The starting design is a nanobody that sits across a β-sheet and the neighbouring loops and helices of the ribosomal silencing factor RsfS from a Caldisericota bacterium. All structures and binding effects described here, however reasonable they seem, are computed and have not been measured.

Target sequence: MEKDYKKLVRIAARNLYNKQAENVFIYDVRNVSPFFDWVLVATGKNETHLRALLESLVEEMEKNFLSPHHIEGEEGKRWVVIDYKGFVVHIFLPEVRRYYEFDRIFEGMKKLRFVYRK

Starting nanobody: QVQLQESGGGLVQAGGSLRLSCKASGITDRINIMTWYRQAPGKERELVALIYSNGRALTVDSVKGRFTISRDNVQNTVYLEMNNLKPEDTAVYYCNALRYNSFRNYWGQGTQVTVSS

Here is the predicted structure of the unmutated complex.
């Protein structure tokens, strides 16, 4: 069964947003990656919040029959990367996101909009 | 102490090819993301490509279809295959290695790529 990664990445973004993640964006990378359609970035306020965001995200995506293909940085709680095959999620602490200037990597790329439903 | 060793730059005619390499040494921890940046004179440093530890990668639109990033996790080496080079690709190319747990980000000294028209 082929997965609708546009729908799934929006579900992921809404979950993070509803759990109070900051600066939640989805970047359209279909023109620049043979692996991913979307890059979802979000900020957790602190290590405890980042852990809670990760747990909530994984649980929500399991309800949509999508398990992580690969997770990096989980034990550090400062920058976690979750590869879901058709999209990748980055969750940062605020200082980490600023230090690496991660969002600048995607300057000029379109953002996919999402809206809260339910 | 992590050290990055870049190689493979040089002078090439437009339409030509180069293969850049970046070997990381002195690392006892796993490198999570390896990235190529480039900087032309008078311009800001810009991303070219990045690759995650699982081998999946992103490139910027301006080099899509021409540049390919790959990595060898056993050798802690990242490669940038550059094909159909254009004069606008002229820049110093920098390798970056990132370790999540330490926030430490390691840069090479750069390798010059010059593409003559």
């Amino acid at each position: 069964m082929e997965k609708d990664y546009k729908k799934l990445v929006r579900i992921a973004a809404r979950n993070l947003y509803n759990k109070q993640a900051e600066n939640v964006f989805i970047y359209d990378v279909r023109n620049v990656s043979p692996f991913f359609d979307w890059v979802l970035v979000a900020t957790g306020k602190n290590e405890t919040h980042l852990r809670a965001l990760l747990e909530s995200l994984v649980e929500e995506m399991e309800k949509n029959f999508l398990s992580p293909h690969h997770i990096e940085g989980e034990e550090g709680k400062r920058w976690v990367v979750i590869d879901y095959k058709g999209f990748v999620v980055h969750i940062f602490l605020p200082e980490v996101r600023r230090y690496y200037e991660f969002d600048r990597i995607f300057e000029g790329m379109k953002k996919l909009r999402f809206v809260y439903r339910k | 102490q992590v050290q990055l060793q870049e190689s493979g730059g040089g002078l090439v005619q437009a339409g030509g090819s180069l293969r850049l390499s970046c070997k990381a040494s002195g690392i006892t921890d796993r490198i999570n993301i390896m990235t190529w940046y480039r900087q032309a004179p008078g311009k800001e440093r810009e991303l070219v490509a990045l690759i995650y530890s699982n081998g999946r990668a992103l490139t910027v639109d301006s080099v899509k279809g021409r540049f390919t990033i790959s990595r060898d996790n056993v050798q802690n080496t990242v490669y940038l295959e550059m094909n159909n080079l254009k004069p606008e690709d002229t820049a110093v190319y920098y390798c970056n290695a990132l370790r999540y747990n330490s926030f430490r980000n390691y840069w090479g000294q750069g390798t010059q790529v010059t593409v003559s028209s």

Residues are numbered sequentially along each chain, without an antibody numbering scheme. In CDR2, the binder's Tyr52 lies against the target's Phe36, Val81, Val88 and His90, while its Arg56 rests on Phe35, Phe36 and Lys85 and forms a salt bridge with Asp83. The binder's Ala57 and Thr59 make backbone hydrogen bonds to the loop carrying target Val32 and Ser33. CDR1 and CDR3 converge on target Trp79, and the framework meets the helix bearing target Arg104 and Ile105. Substitutions always refer to the binder, and each variant is compared with the template, the best design up to that point.

Asn105→Glu, in CDR3, leaves predicted affinity about the same. Both side chains lie against the target's Tyr99 and Tyr100, and the added charge finds no partner. The starting design remains the template.

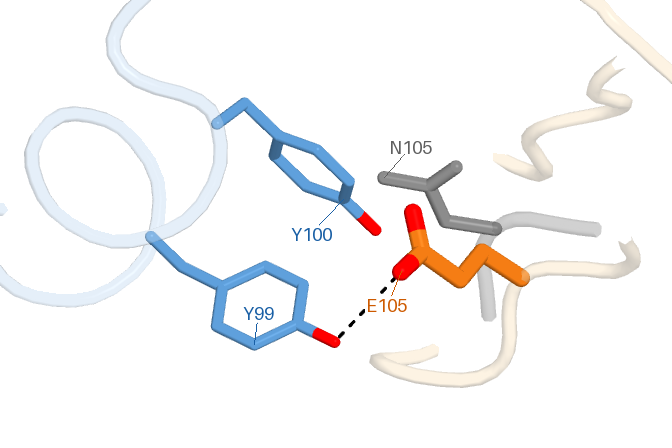
Asn105→Glu beside target Tyr99 and Tyr100, with the old side chain in gray, the new one in orange and target residues in blue. Each close-up shows one of several predicted models, with close polar atoms joined by dashes; the text goes by what most predictions agree on, which may be fewer bonds.

With Asn54→Thr in CDR2, the nanobody is predicted to bind better. Asparagine contacts target His70 and hydrogen-bonds to Asp83, whereas threonine keeps only the His70 contact in this model. The gain despite a lost bond suggests that a compact, β-branched side chain fits this part of the loop more comfortably. Thr54 enters the template.

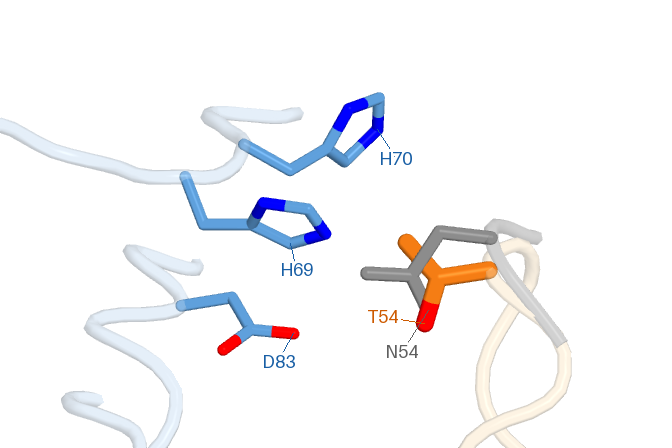
Asn54→Thr with target His69, His70 and Asp83.

Predicted affinity increases with Gly55→Glu/Arg104→Glu/Asn105→Glu, and all three are carried forward. Position 55 only grazes target Phe35 before and after, position 104 stays at the fringe of target Tyr100, and position 105 still leans on that ring. The binder's own Tyr100 loses its hydrogen bond to target Glu72. These contacts do not explain the gain. Glu105 was neutral alone on the starting design, but no single substitution can be credited.

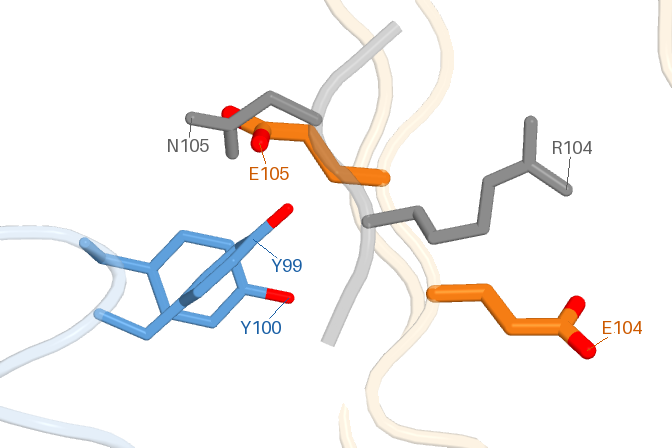
Asn105→Glu and Arg104→Glu near target Tyr99 and Tyr100.

The CDR3 substitution Asn101→Asp makes no appreciable difference to predicted binding. Asparagine touches and hydrogen-bonds to target Glu75; aspartate, which would be repelled by that carboxylate, gives up the contact and merely brushes Arg78. Elsewhere, binder Thr54 gains a hydrogen bond to target Asp83, perhaps offsetting the loss. The template keeps Asn101.

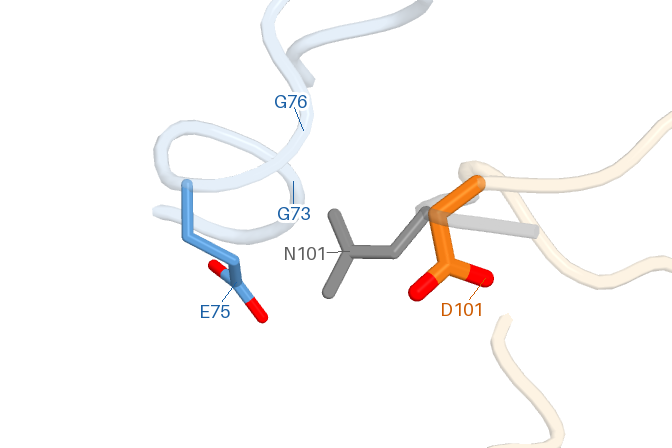
Asn101→Asp with target Gly73, Glu75 and Gly76.

The variant Arg56→Tyr/Leu58→Val/Phe103→Trp is expected to be a far weaker binder, and its position on the target becomes uncertain. In the template, Arg56 supplies the salt bridge to target Asp83, Leu58 contacts target Val29, Ser33 and Phe106, and Phe103 lies on target Val96 and Tyr99. Removing a charge, shortening an aliphatic side chain and enlarging a ring could each do harm, and this variant, which is set aside, cannot separate them.

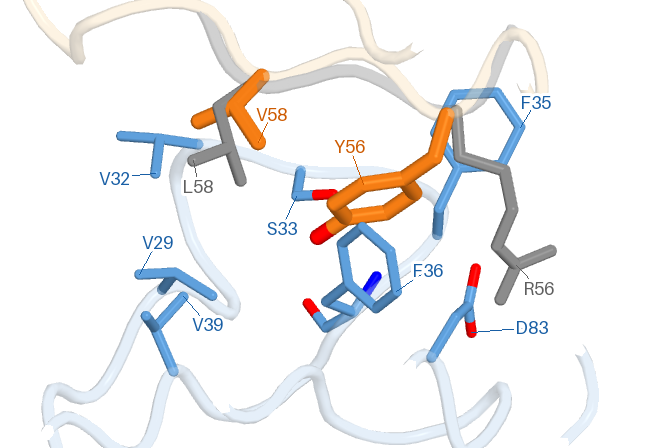
Arg56→Tyr and Leu58→Val, laid onto the template's pose, with target residues including Val29, Ser33, Phe35, Phe36 and Asp83.

Ser53→Ile, in CDR2, is predicted to bind worse. The serine hydrogen-bonds to target Glu72, while isoleucine can only press against it. A hydrocarbon next to a carboxylate probably displaces water without offering a bond in return, so Ser53 stays.

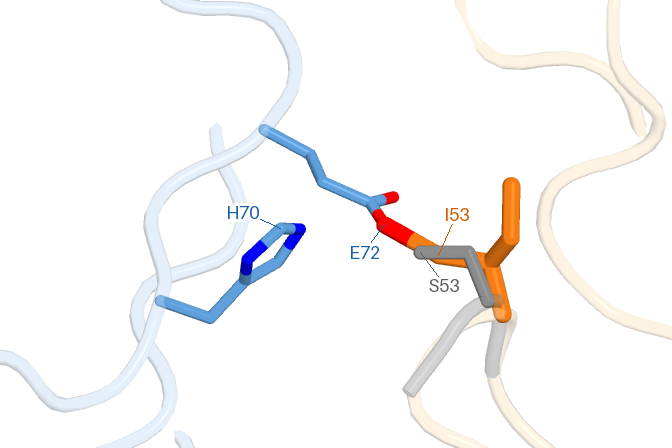
Ser53→Ile beside target His70 and Glu72.

When Arg56→Tyr is made alone, predicted affinity decreases sharply and no reliable binding mode emerges. Arginine lays its long side chain against target Phe35, Phe36 and Lys85, pairs its charge with Asp83 and hydrogen-bonds to the Lys85 backbone. Tyrosine offers a ring and a hydroxyl, but neither the charge nor the flexible reach. This substitution would suffice to account for the loss in the earlier triple variant, and it is rejected.

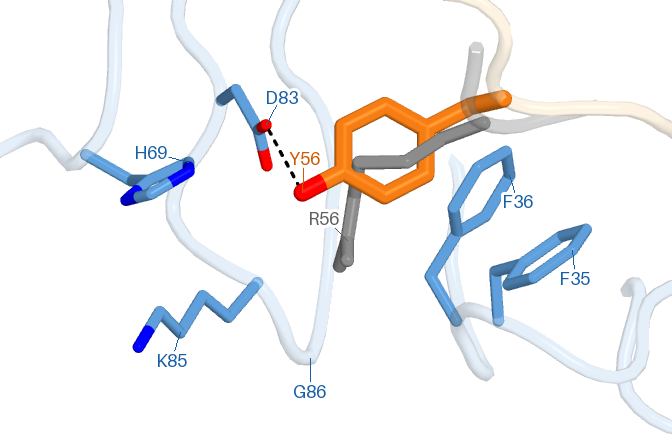
Arg56→Tyr among target Phe35, Phe36, His69, Asp83 and Lys85.

Ile33→Met in CDR1 gives what is expected to be a stronger binder. Both residues contact target Trp79, but the unbranched, sulfur-containing methionine may adapt better to the indole ring. The surroundings adjust too: binder Thr54 hydrogen-bonds to target Asp83, and binder Asn101 settles against target Gly73 and Gly76. Met33 joins the template.

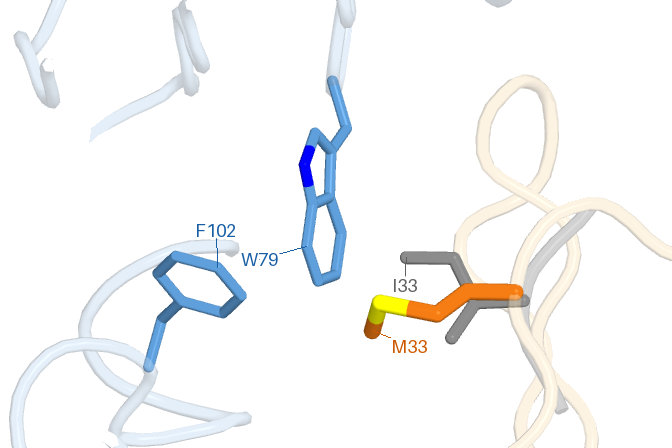
Ile33→Met with target Trp79 and Phe102.

The nanobody carrying Thr54→Arg is predicted to bind much worse and cannot be placed on the target with confidence. Threonine sits against target His70 and bonds to Asp83. Although arginine could in principle pair with that aspartate, binder Arg56 already does so, and a second long cation may crowd a site suited to a small residue. Threonine is retained.

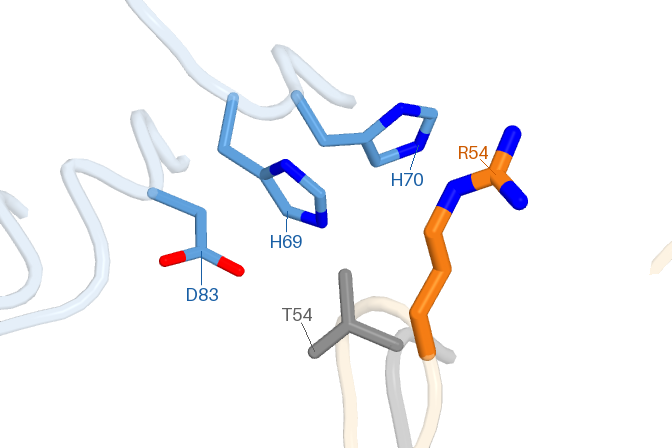
Thr54→Arg with target His69, His70 and Asp83.

Arg56→Phe causes a large decrease in predicted affinity, leaving no dependable model of the complex. In the current template, the arginine contacts target Phe35, Phe36 and Lys85, hydrogen-bonds to His69 and keeps its salt bridge with Asp83. Phenylalanine can make neither polar interaction, and having aromatic neighbours is evidently not enough to make a ring suitable here. The template is unchanged.

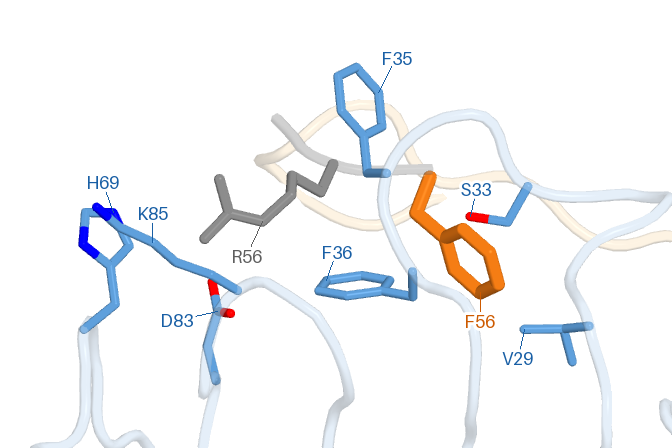
Arg56→Phe with target residues including Phe35, Phe36, His69, Asp83 and Lys85.

Thr54→Arg/Leu58→Arg/Ser102→Lys is expected to be a much weaker binder, with no well-defined pose, and is discarded. Positive charges replace the threonine at target His70 and Asp83, the leucine at target Val29, Ser33 and Phe106, and a serine that hardly reaches target Arg78. The largely nonpolar surroundings of position 58 seem a poor home for arginine, but Arg54 is so damaging alone that the other substitutions cannot be judged.

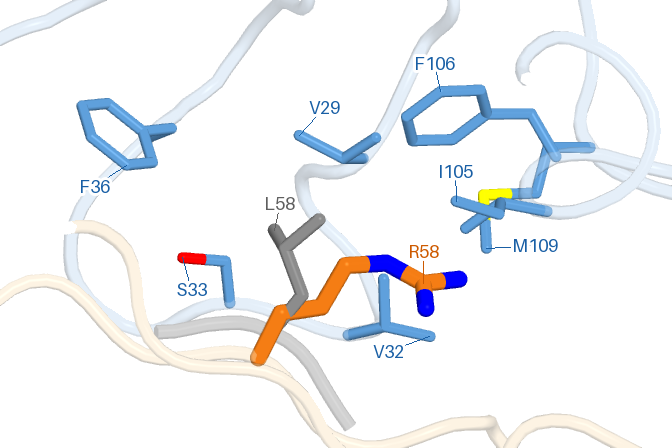
Leu58→Arg, laid onto the template's pose, near target residues including Val29, Ser33, Phe36 and Phe106.

For Ala57→Gly/Leu98→Glu/Tyr100→Gln, predicted affinity decreases. Glycine keeps the backbone bond to target Ser33 but loses alanine's contact with Phe35. Glu98 still touches target Trp79 and adds a hydrogen bond to target Tyr100. Gln100 retains target Gly73 and Trp79 but no longer covers Glu72 and Val81 as the tyrosine did. Binder Arg30 and Asn32 also lose their bonds to target Glu72, while Ser53 gains a backbone bond to it and Glu105 bonds to target Tyr99. The new polar interactions apparently fail to repay these losses, though the cost cannot be assigned to one substitution. None is kept.

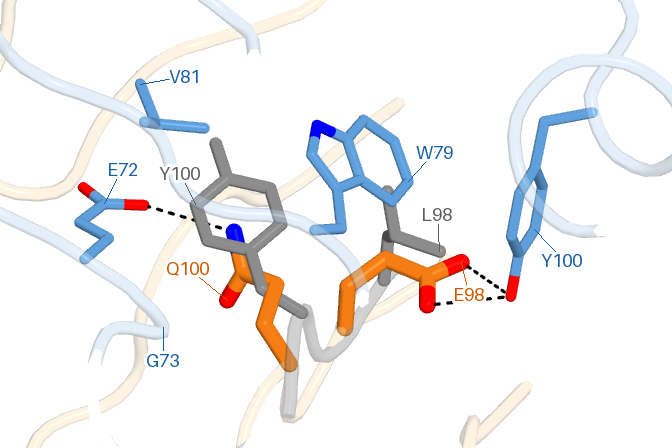
Tyr100→Gln and Leu98→Glu with target Glu72, Gly73, Trp79, Val81 and Tyr100.

The combination Asn32→Ser/Tyr52→Trp/Arg56→Trp is predicted to bind far worse, and its orientation on the target is unresolved. It shortens a side chain that bonds to target Glu72, enlarges the tyrosine that sits among target Phe36, Val81 and Val88 and bonds to His90, and removes the salt bridge to Asp83. Earlier results make the loss of Arg56 a likely contributor, leaving the effects at positions 32 and 52 unknown. The template stands.

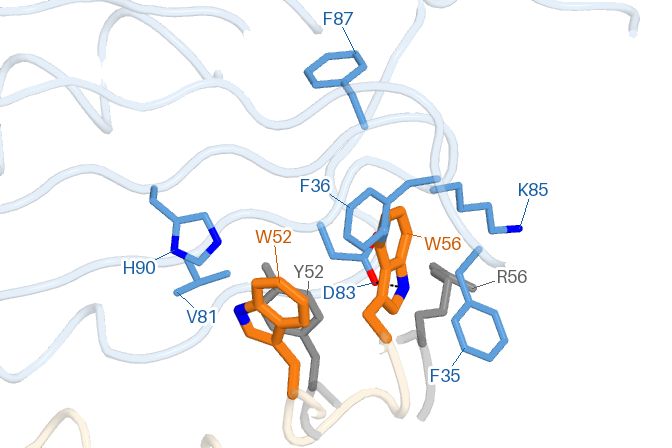
Arg56→Trp and Tyr52→Trp with target residues including Phe35, Phe36, Val81, Asp83 and His90.

Thr54→Ser yields an expected weaker binder and is not adopted. Serine still touches target His70 but loses the hydrogen bond to Asp83, despite having a hydroxyl of its own. Threonine's methyl group may fill space and hold the hydroxyl or the loop in position, which would fit its advantage over asparagine, arginine and serine alike.

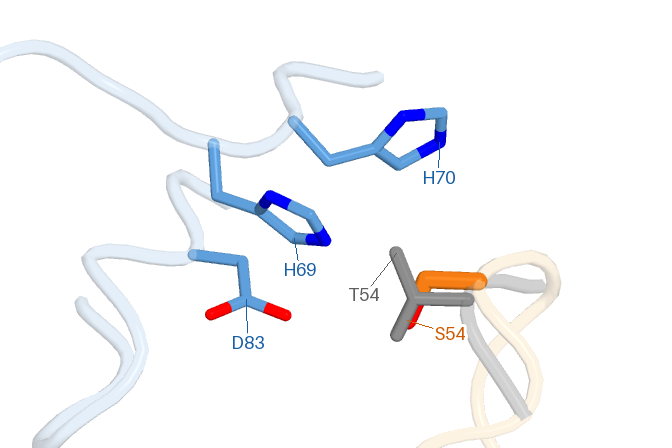
Thr54→Ser with target His69, His70 and Asp83.

Predicted affinity is essentially unchanged by Arg30→Gly in CDR1. The arginine forms a salt bridge with target Glu72, whereas glycine makes no persistent contact. This ion pair appears to contribute little, possibly because binder Asn32 and Ser53 can also satisfy Glu72. With nothing gained, Arg30 remains.

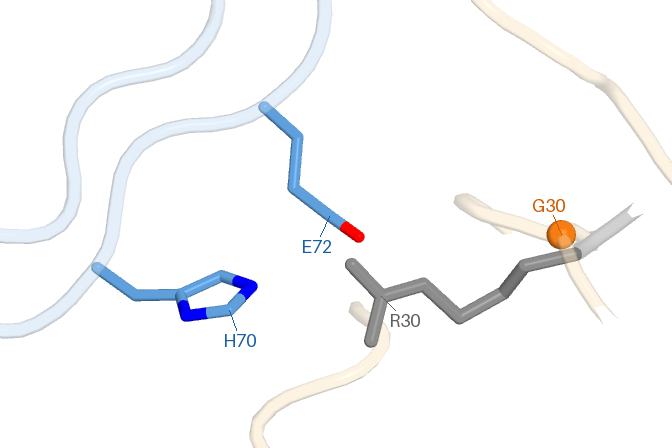
Arg30→Gly near target His70 and Glu72.

With Arg56→Asn, the design is predicted to bind much worse. Asparagine still contacts target Phe35 and Phe36 and hydrogen-bonds to Asp83, but the salt bridge, the His69 bond and the Lys85 contact are gone. Binder Leu58 also shifts from target Phe106 toward Val32. Since neither a neutral hydrogen-bond donor nor an aromatic ring replaces it, arginine probably matters for its charge and length together, and it is kept.

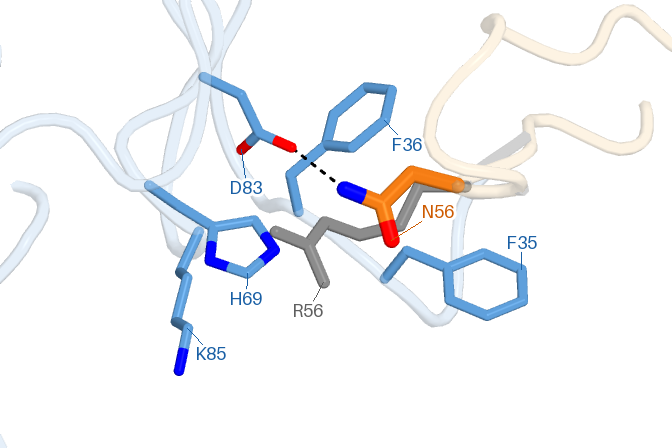
Arg56→Asn among target Phe35, Phe36, His69, Asp83 and Lys85.

Thr28→Ile, in CDR1, increases predicted affinity and is taken into the template. Neither residue is in steady contact with the target, and the variant loses both the salt bridge from binder Arg30 to target Glu72 and the contact of binder Leu58 with target Val29. The contacts therefore offer no explanation, although an indirect effect on the shape of CDR1 is possible.

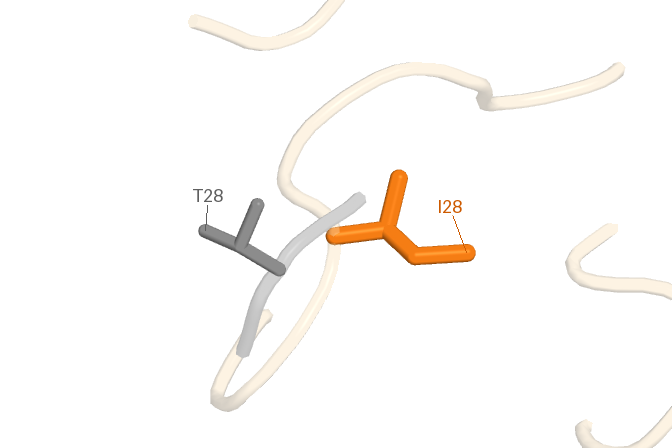
Thr28→Ile, with the previous binder laid onto the new pose and no target residue close enough to be drawn.

Arg56→Tyr/Leu58→Tyr/Glu105→Tyr is expected to be a far weaker binder and has no trustworthy pose. Tyrosines replace the arginine paired with target Asp83, the leucine on target Phe106 and the glutamate beside target Tyr100. Tyr56 already causes a comparable loss alone, so little can be inferred about the other rings. The variant is dropped.

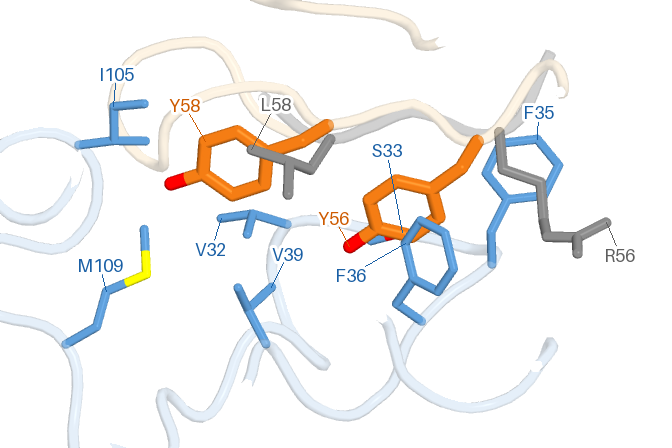
Arg56→Tyr and Leu58→Tyr, laid onto the template's pose, with target residues including Ser33, Phe35, Phe36, Ile105 and Met109.

Predicted affinity falls steeply with Arg56→Val/Tyr100→Phe/Glu105→Met, and the complex cannot be modelled reliably. Valine lacks the length and charge to pair with target Asp83. Phenylalanine removes the hydroxyl from the ring covering target Glu72, Gly73, Trp79 and Val81, and methionine removes the charge beside target Tyr100. Losing Arg56 is again the likeliest cause, though it is not isolated here, and the template is retained.

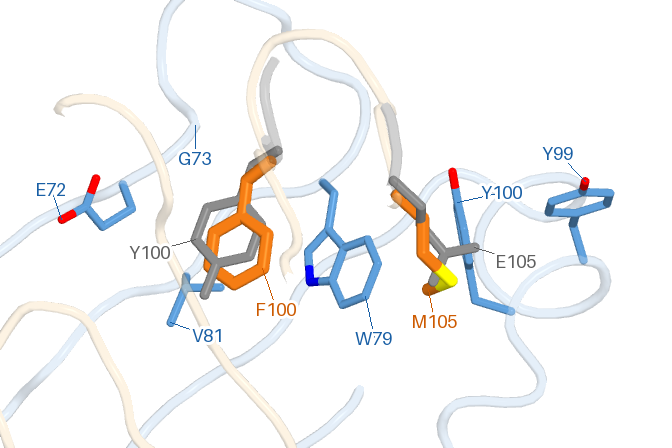
Tyr100→Phe and Glu105→Met with target Glu72, Gly73, Trp79, Val81, Tyr99 and Tyr100.

The best design overall carries Thr28→Ile/Ile33→Met/Asn54→Thr/Gly55→Glu/Arg104→Glu/Asn105→Glu. It is predicted to bind far better than the starting nanobody, and its interface is modelled with confidence.

Final nanobody: QVQLQESGGGLVQAGGSLRLSCKASGIIDRINMMTWYRQAPGKERELVALIYSTERALTVDSVKGRFTISRDNVQNTVYLEMNNLKPEDTAVYYCNALRYNSFEEYWGQGTQVTVSS

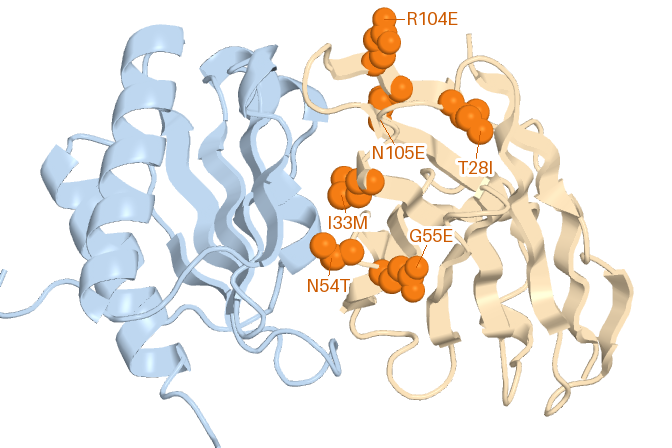
The final complex, with the target in pale blue, the binder in pale orange and the side chains that differ from the start as orange spheres.

The predictions favor, above all, a binder that presents arginine at position 56, where it can lie along target Phe35 and Phe36 and pair with Asp83. Nearby, they favor small hydroxyl-bearing residues: threonine at 54 for target His70 and Asp83, and serine at 53 for Glu72. Target Trp79 is best served by methionine at 33, accompanied in the final model by binder Leu98, Tyr100 and Phe103. Binder Tyr52 covers the sheet around target Val81 and His90, Leu58 meets target Phe106, and the backbone at 57 and 59 bonds to target Ser33 and Val32. These CDR2 and CDR3 contacts persist from the start, although their individual contributions are not isolated. Isoleucine at 28 and, as a group, glutamates at 55, 104 and 105 are also favored, for reasons the contacts do not reveal.

The predictions argue against replacing Arg56 with an aromatic or shorter residue, putting arginine or serine at 54, and setting a hydrophobic side chain at 53 against target Glu72. They also caution against valuing every salt bridge equally, since the one from binder Arg30 appears dispensable, while every variant lacking the one from Arg56 is predicted to bind far worse.